User: What is the target, and where does the antibody sit on it?

Advisor: The target is the bacterial Holliday junction DNA helicase RuvB, possibly a single domain of it. The site centres on a glycine-rich loop, flanked by helices and a short strand. All structures here are computed, and so is every verdict on whether binding improves, worsens or holds steady.

User: This is the target sequence: MDQKILRIIVEIYGGGPVGIEAIAATLSEQKDTLEDVYEPYLIQEGFLLRTPRGRMVTELAYKHLGIPVNTKNKNGKCGDLF

The starting Fv, numbered sequentially along each chain, is: VH: DVQLQESGPSLVKPSQTLSLTCSVTGDDDDFGRWSWIRKFPGNRLEYMGYVNYLGVTKYNPSLKSRISITRDTSKNQYYLDLNSVTTEDTATYYCANNGFEYWGQGTLVTVSA VL: DIVLTQSPATLSVTPGNSVSLSCRASQSVIPAVHWYQQKSHESPRLLIKAVSLLASGIPSRFSGSGSGTDFTLSINSVETEDFGMYFCQQLSPGSNTFGGGTKLEIK

Co-folded model of the target and the binder:
């Protein structure tokens, strides 16, 4: 579940911000389950942030998932396709 | 309150690069993703791609290597470059924020000899 | 590539009546489906996010439902301000596509 939550935010919602209700709906999970069971660990590990506009992933989350982050001065092949 | 506005040329010749700017004003503490979408004649919408707050980009495969989306966070501006355009690239181009709650007014770009 | 087919292409309705607009995907999609309204000479307006979540400022007469390949936008008691184009969008890993639209017009 932990990786599923991070992948949804990255791959569907572009890293966030995205509301917890939208994450829950996208995963077919209950909001309270995400907030109470899974989210505390993701925040503790530094993968997830709560912001006024919703949840966002960190650069550490991208590294954890093995997804390249844009490096300054990189030309050409920035980012993967959908 | 966030406002987006597209700007750039309204006429581009085939084989040239189409270059557009999205200017974002208002409170932007959203740390959002900024997307480009276009609407062809005949009401067909196409998602082109995004750049996010970490500089990560993702592009529609149909645009292959023709597309580049970049940003200048000091100016709060986001740029679309589309290379080697044809008349099939004639469309109204929109920029939008993360979550798609805010859209620019759109700018019509015609590709014609 | 995931194709979204919206039907009907045009829907004529008398104000006060209720309608449902269909969006069908060429394959099963995750429930990250959004709905937009676009009036003439305006930008798209987000109505529904993630299948069923009402966007900020959208009247409760709009609602969304569906799963798998079949998604529906419902408008209870259509008002004159509701006439225009409606588009669905799906956000799957590696695919972000829009439907062809449904025109809602006065009967």

The first trial is VH L54V/Y59K. Leu54 packs against the target's Glu59 and Tyr62, while Tyr59 grazes Cys78 and Asp80. What happens?

Advisor: The pair is predicted to be neutral and is not kept. Val54 retains both partners, adds Val69 and forms a backbone hydrogen bond with Asn70, while Lys59 makes no lasting contact. The gains and losses may cancel.

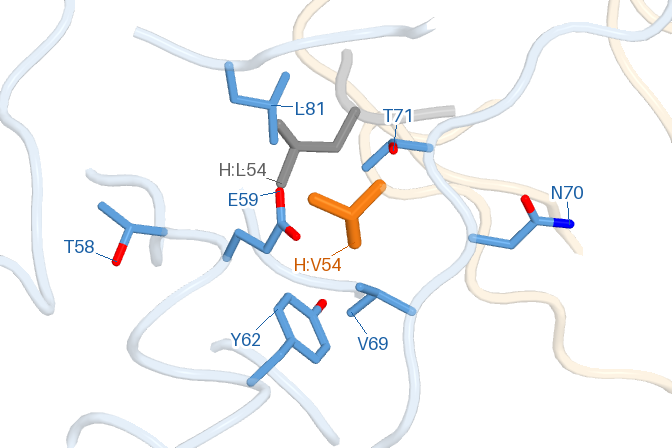
VH L54V near target Glu59, Tyr62, Val69 and Asn70, with the old side chain gray, the new one orange and target residues blue. These views use one predicted model apiece and draw its polar contacts as dashes; the description keeps to bonds found in a majority of the models.

User: What about VH Y53F/F100Y? Tyr53 rests on target Met56 and hydrogen-bonds to the Val57 backbone. Phe100 has no stable target contact.

Advisor: Predicted affinity rises, making this the running best. Phe53 stays on Met56 without the hydrogen bond, Tyr100 remains off the target, and VH Arg33 gains packing on Tyr13. The hydroxyl at 53 seems dispensable, though this trial cannot separate the swaps.

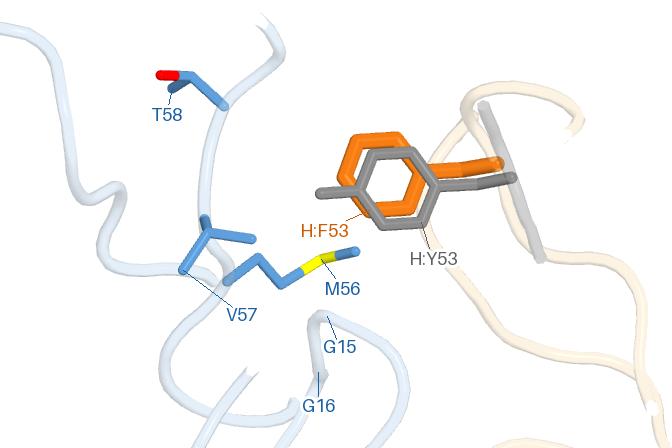
VH Y53F beside target Gly15, Met56 and Val57.

User: In VH G32N/K58M, Gly32 skims target Gly16, Pro17 and Met56, and Lys58 brushes Glu11. How does it rank?

Advisor: It ranks worse and is dropped. Asn32 packs on Pro17, while Met58 has no steady partner. Losing glycine's flexibility or a positive charge near Glu11 could be responsible.

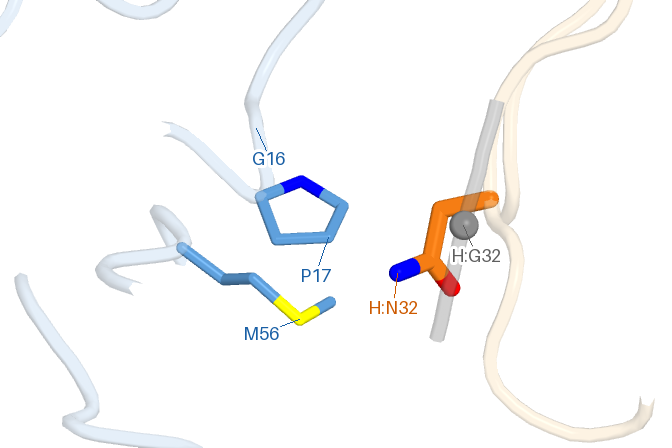
VH G32N with target Gly16, Pro17 and Met56.

User: And VH G99Q with VL I30L? Gly99 lies just within reach of target Pro17, and Ile30 packs against Ile12.

Advisor: The modelled interaction gets stronger, and both swaps join the running best. Gln99 reaches Val18, and Leu30 spans Ile12 and Thr26. Each plausibly covers more nonpolar surface, so either may contribute.

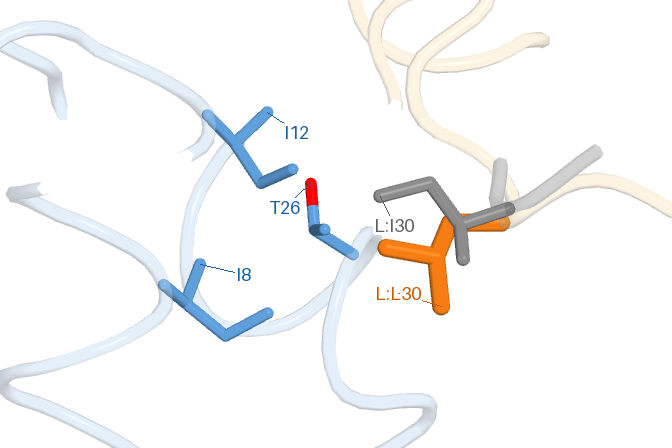
VL I30L with target Ile8, Ile12 and Thr26.

User: Take VH K58F with VL P93Y. Lys58 lightly contacts target Glu11 and Phe82, and Pro93 sits on Ile12.

Advisor: Predicted affinity falls sharply, so neither stays. Neither aromatic ring finds a lasting contact, and VL Leu30 loses Thr26. Proline's compact fit against Ile12 may be hard to replace, but the lysine is gone too.

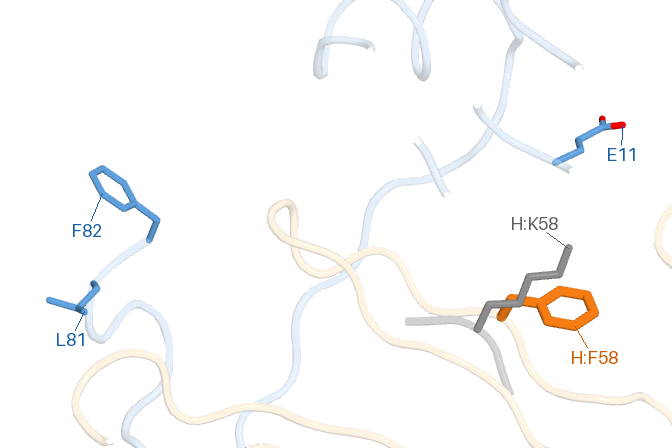
VH K58F near target Glu11, Leu81 and Phe82.

User: What does VH F31Y/V51I do? Phe31 leans on target Met56, and Val51 has no regular contact.

Advisor: The ranking hardly moves, and the running best stands. Tyr31 still packs on Met56 and Ile51 stays off the target, so these conservative swaps apparently offer nothing new.

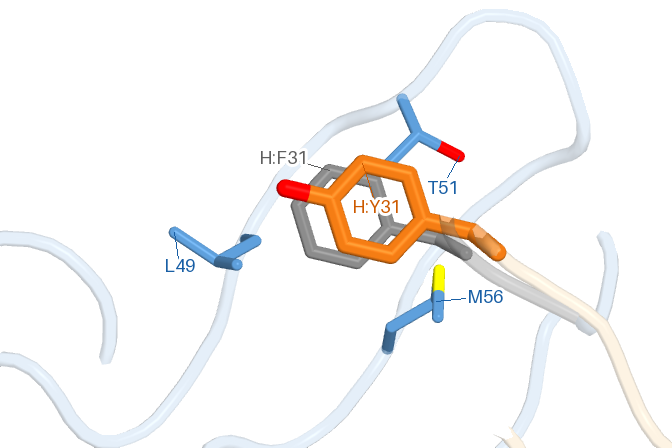
VH F31Y near target Leu49, Thr51 and Met56.

User: How about VH G55W alone? Gly55 only grazes target Asn70.

Advisor: Predicted affinity is essentially unchanged, and the swap is left out. Trp55 packs against Lys74, while VH Asp29 loses its salt bridge to Arg53. There seems to be room for bulk here, with no net benefit.

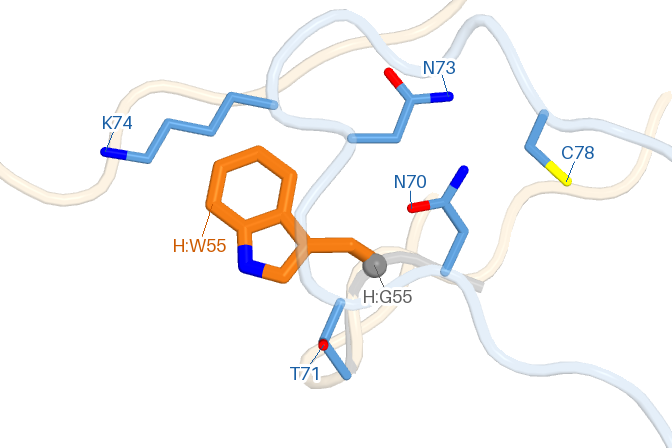
VH G55W near target Asn70 and Lys74.

User: In VH N52D, the original asparagine hydrogen-bonds to the target's Gly14 backbone and to Tyr62. What follows?

Advisor: The swap is predicted to be strongly deleterious and is rejected. Asp52 keeps the bond to Tyr62 but loses Gly14, and VH Arg33 loses a backbone bond to Tyr13. Asparagine's amide can donate a hydrogen bond to a backbone carbonyl, whereas aspartate cannot, and probably leaves a poorly satisfied charge against the loop.

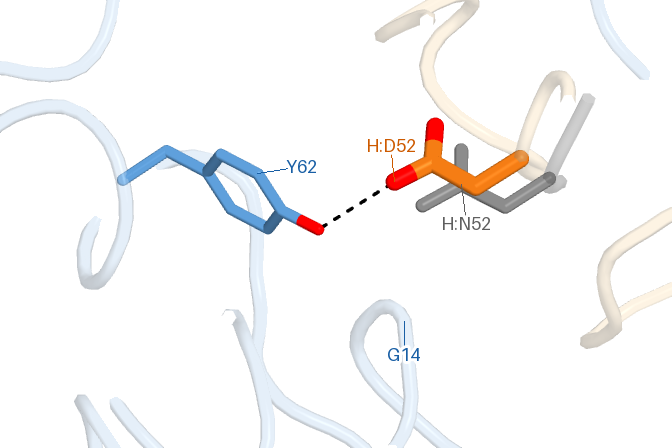
VH N52D with target Gly14 and Tyr62.

User: VH Y100F restores the starting residue where Tyr100 has no steady target contact. Does it matter?

Advisor: Predicted affinity increases, giving a new running best. Phe100 is also off the target, so the effect is presumably indirect. VH Phe31 gains Pro17, Asn98 bonds to the Pro17 backbone, and Arg33 moves its backbone bond from Tyr13 to Ile12. This also suggests that Y53F supplied the earlier gain.

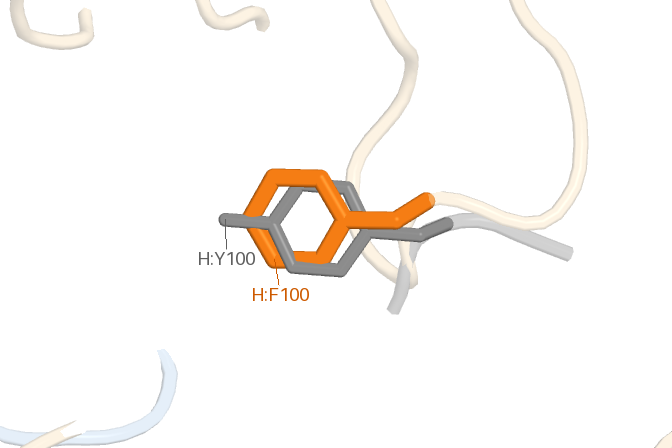
VH Y100F, with no target residue close enough to be drawn.

User: What of VH N52Y/Y59W? Asn52 bridges target Gly14 and Tyr62, and Tyr59 now rests on Asp80.

Advisor: The modelled interaction gets weaker, and the pair is discarded. Tyr52 bonds to the Gly15 and Val57 backbones and packs widely, while Trp59 reaches Cys78, Gly79 and Leu81. However, the antibody shifts, losing the bonds to Gly14, Ile12 and Pro17. The extra bulk may displace a better arrangement.

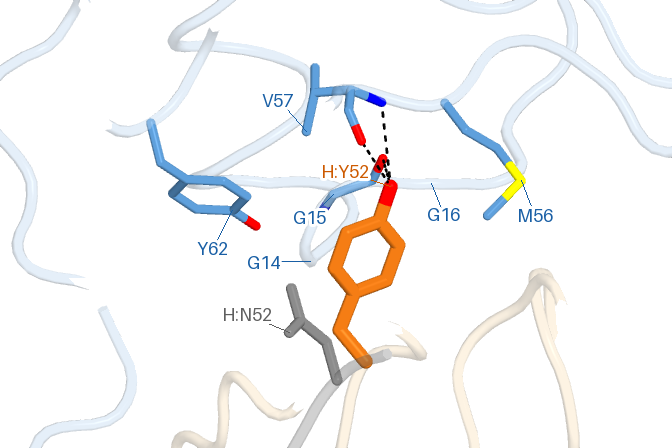
VH N52Y among target Gly14, Gly15, Met56, Val57 and Tyr62.

User: Consider VH G32F with VL P93A. Gly32 brushes target Gly16 and Pro17, while Pro93 packs against Glu11 and Ile12.

Advisor: This ranks far worse and is not kept. Phe32 takes over Pro17 and Met56 from VH Phe31, Ala93 keeps only faint contact, and the binding pose moves. Crowding at 32, thinner packing at 93 or both could explain it.

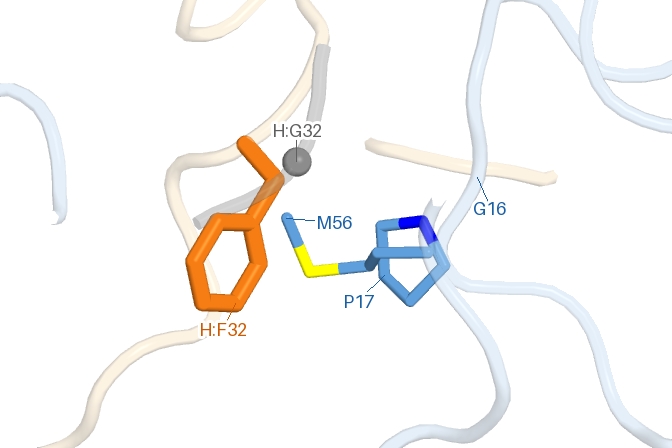
VH G32F beside target Gly16, Pro17 and Met56.

User: How does VL L53V/S92V fare? Leu53 lies on target Glu21 and Ala22, and Ser92 skims Glu11 and Ile12.

Advisor: Predicted affinity decreases, so the running best holds. Val53 touches only Glu21, Val92 merely grazes Ile12, and in the shifted pose VL Leu30 loses Thr26. Valine may be too short at 53 to cover the helix.

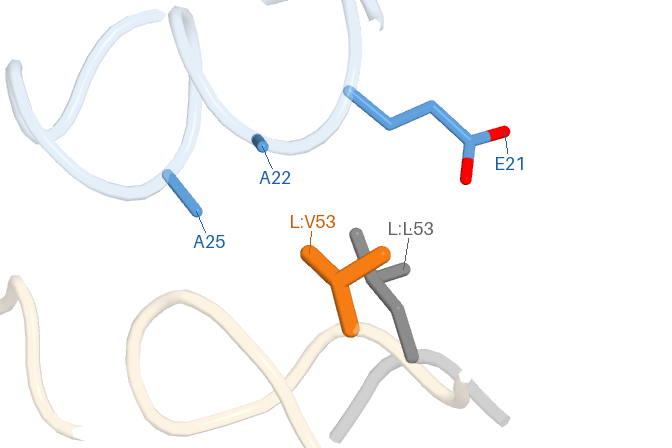
VL L53V near target Glu21, Ala22 and Ala25.

User: And VH R33Y? Arg33 bonds to the target's Ile12 backbone and packs along Tyr13 and Gly14.

Advisor: It is predicted to be deleterious, and arginine stays. Tyr33 keeps the packing and adds Gly16, but the hydrogen bond disappears. Arginine's long, flexible donor probably suits the carbonyls at this helix end better than a rigid ring.

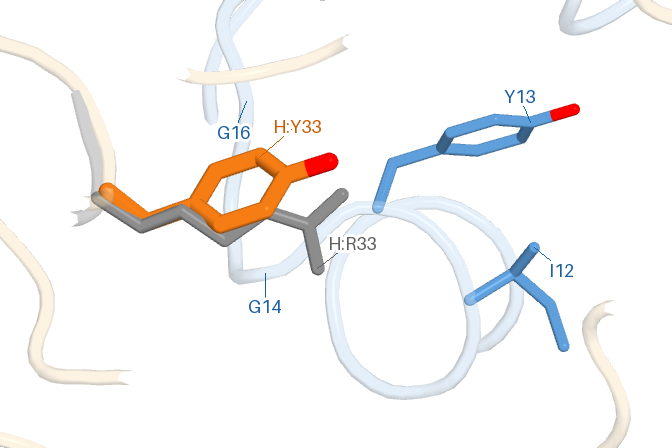
VH R33Y with target Ile12, Tyr13, Gly14 and Gly16.

User: What happens with VH Y59Q and VL A50I? Tyr59 contacts target Asp80, and Ala50 sits against Ala22.

Advisor: Predicted affinity falls, and both are dropped. Gln59 loses touch with the target. Ile50 adds Tyr13 and Ala25, but VL Leu30 loses Ile12 and VL Leu53 loses Glu21, so the larger side chain may be pushing its neighbours off.

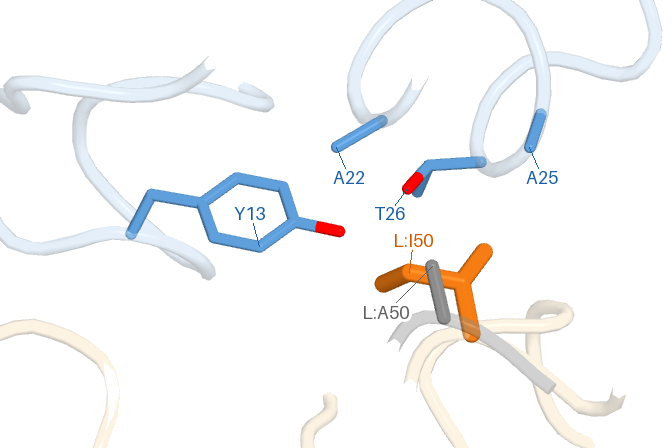
VL A50I near target Tyr13, Ala22 and Ala25.

User: In VH F53L/Y59G, Phe53 starts out covering target Gly15 and Met56, and Tyr59 touches Asp80. What is the result?

Advisor: The design ranks worse and is set aside. Leu53 keeps only Met56, Gly59 scarcely reaches Phe82, and VH Leu54 loses Glu59. A flat ring may fit Gly15 better, though removing the tyrosine could also matter.

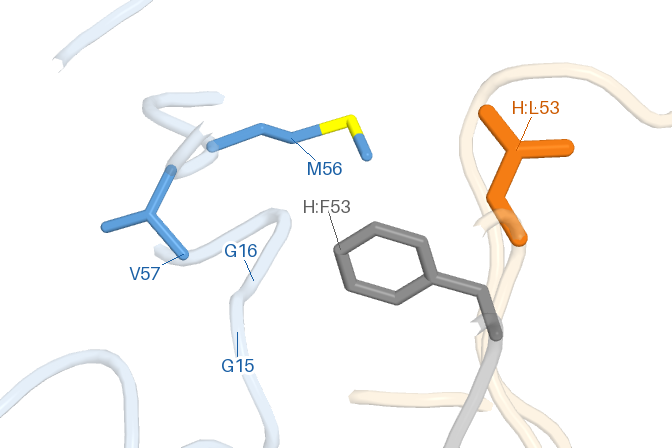
VH F53L beside target Gly15 and Met56.

User: What about VH N98R with VL L53F? Asn98 bonds to the target's Pro17 backbone, and Leu53 packs on Glu21 and Ala22.

Advisor: The modelled interaction gets much weaker, so neither is adopted. Arg98 gives up that bond and presses against target Arg53, where the positive charges probably repel. VL Phe53 trades Ala22 for Ala25, which may add to the cost.

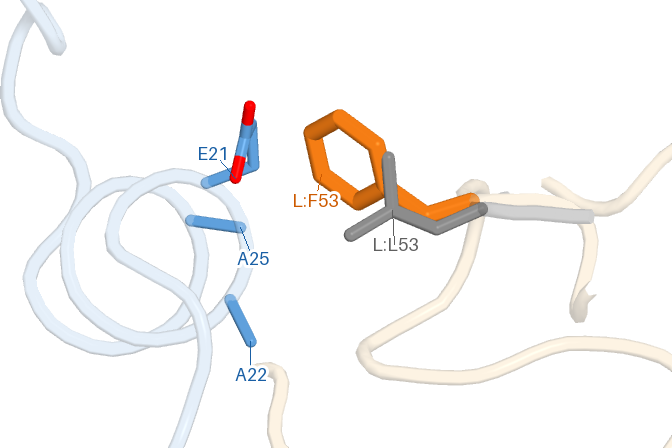
VL L53F near target Glu21, Ala22 and Ala25.

User: And VH F31I/Y50K? Phe31 covers target Pro17 and Met56, and Tyr50 lies on Gly14.

Advisor: Predicted affinity drops steeply, and the pair is rejected. Ile31 retains only Met56, and Lys50 just brushes Glu11, Ile12 and Gly14. The pose shifts, breaking the backbone bonds to Ile12 and Pro17. One or both rings probably help seat the antibody on the loop.

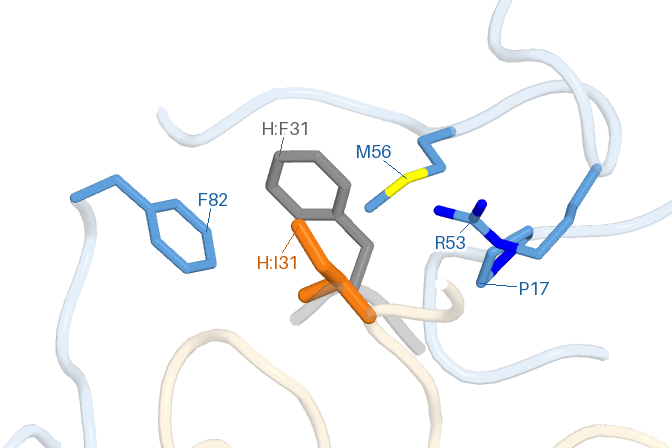
VH F31I near target Pro17, Arg53 and Met56.

User: Which design is best overall?

Advisor: The one carrying VH Y53F/G99Q and VL I30L, with VH Phe100 restored. It ranks far better than the start and has a confidently predicted interface, in which Gln99 bonds to the target's Pro17 backbone.

Its sequence is: VH: DVQLQESGPSLVKPSQTLSLTCSVTGDDDDFGRWSWIRKFPGNRLEYMGYVNFLGVTKYNPSLKSRISITRDTSKNQYYLDLNSVTTEDTATYYCANNQFEYWGQGTLVTVSA VL: DIVLTQSPATLSVTPGNSVSLSCRASQSVLPAVHWYQQKSHESPRLLIKAVSLLASGIPSRFSGSGSGTDFTLSINSVETEDFGMYFCQQLSPGSNTFGGGTKLEIK

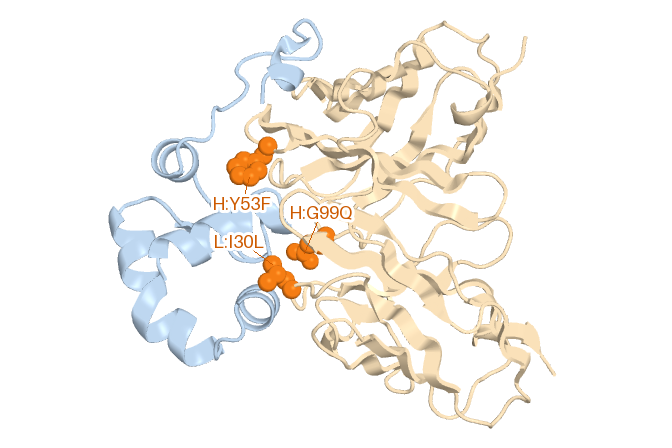
The final complex, with the target pale blue, the binder pale orange and side chains that differ from the start as orange spheres.

User: So what does this target want from a binder?

Advisor: The predictions favor hydrogen-bond donors facing the target's backbone from Ile12 to Pro17: VH Arg33, Asn52, Asn98 and Gln99. Single swaps support Arg33 and Asn52 most directly. Around them, they favor aromatic rings at VH 31, 50 and 53, covering Gly14, Gly15, Pro17 and Met56. Phenylalanine is preferred over tyrosine at VH 100.

On the target's helices, the favored design has modest nonpolar side chains: VL Leu30 and Pro93 on Ile12, and VL Ala50 and Leu53 on Ala22. Much of that evidence comes from paired swaps.

The predictions argue against aspartate at VH 52 and tyrosine at VH 33. More tentatively, they advise avoiding positive charge near target Arg53, side chains in place of VH Gly32, and bulk that gains contacts while disturbing the hydrogen bonds to the glycine-rich loop.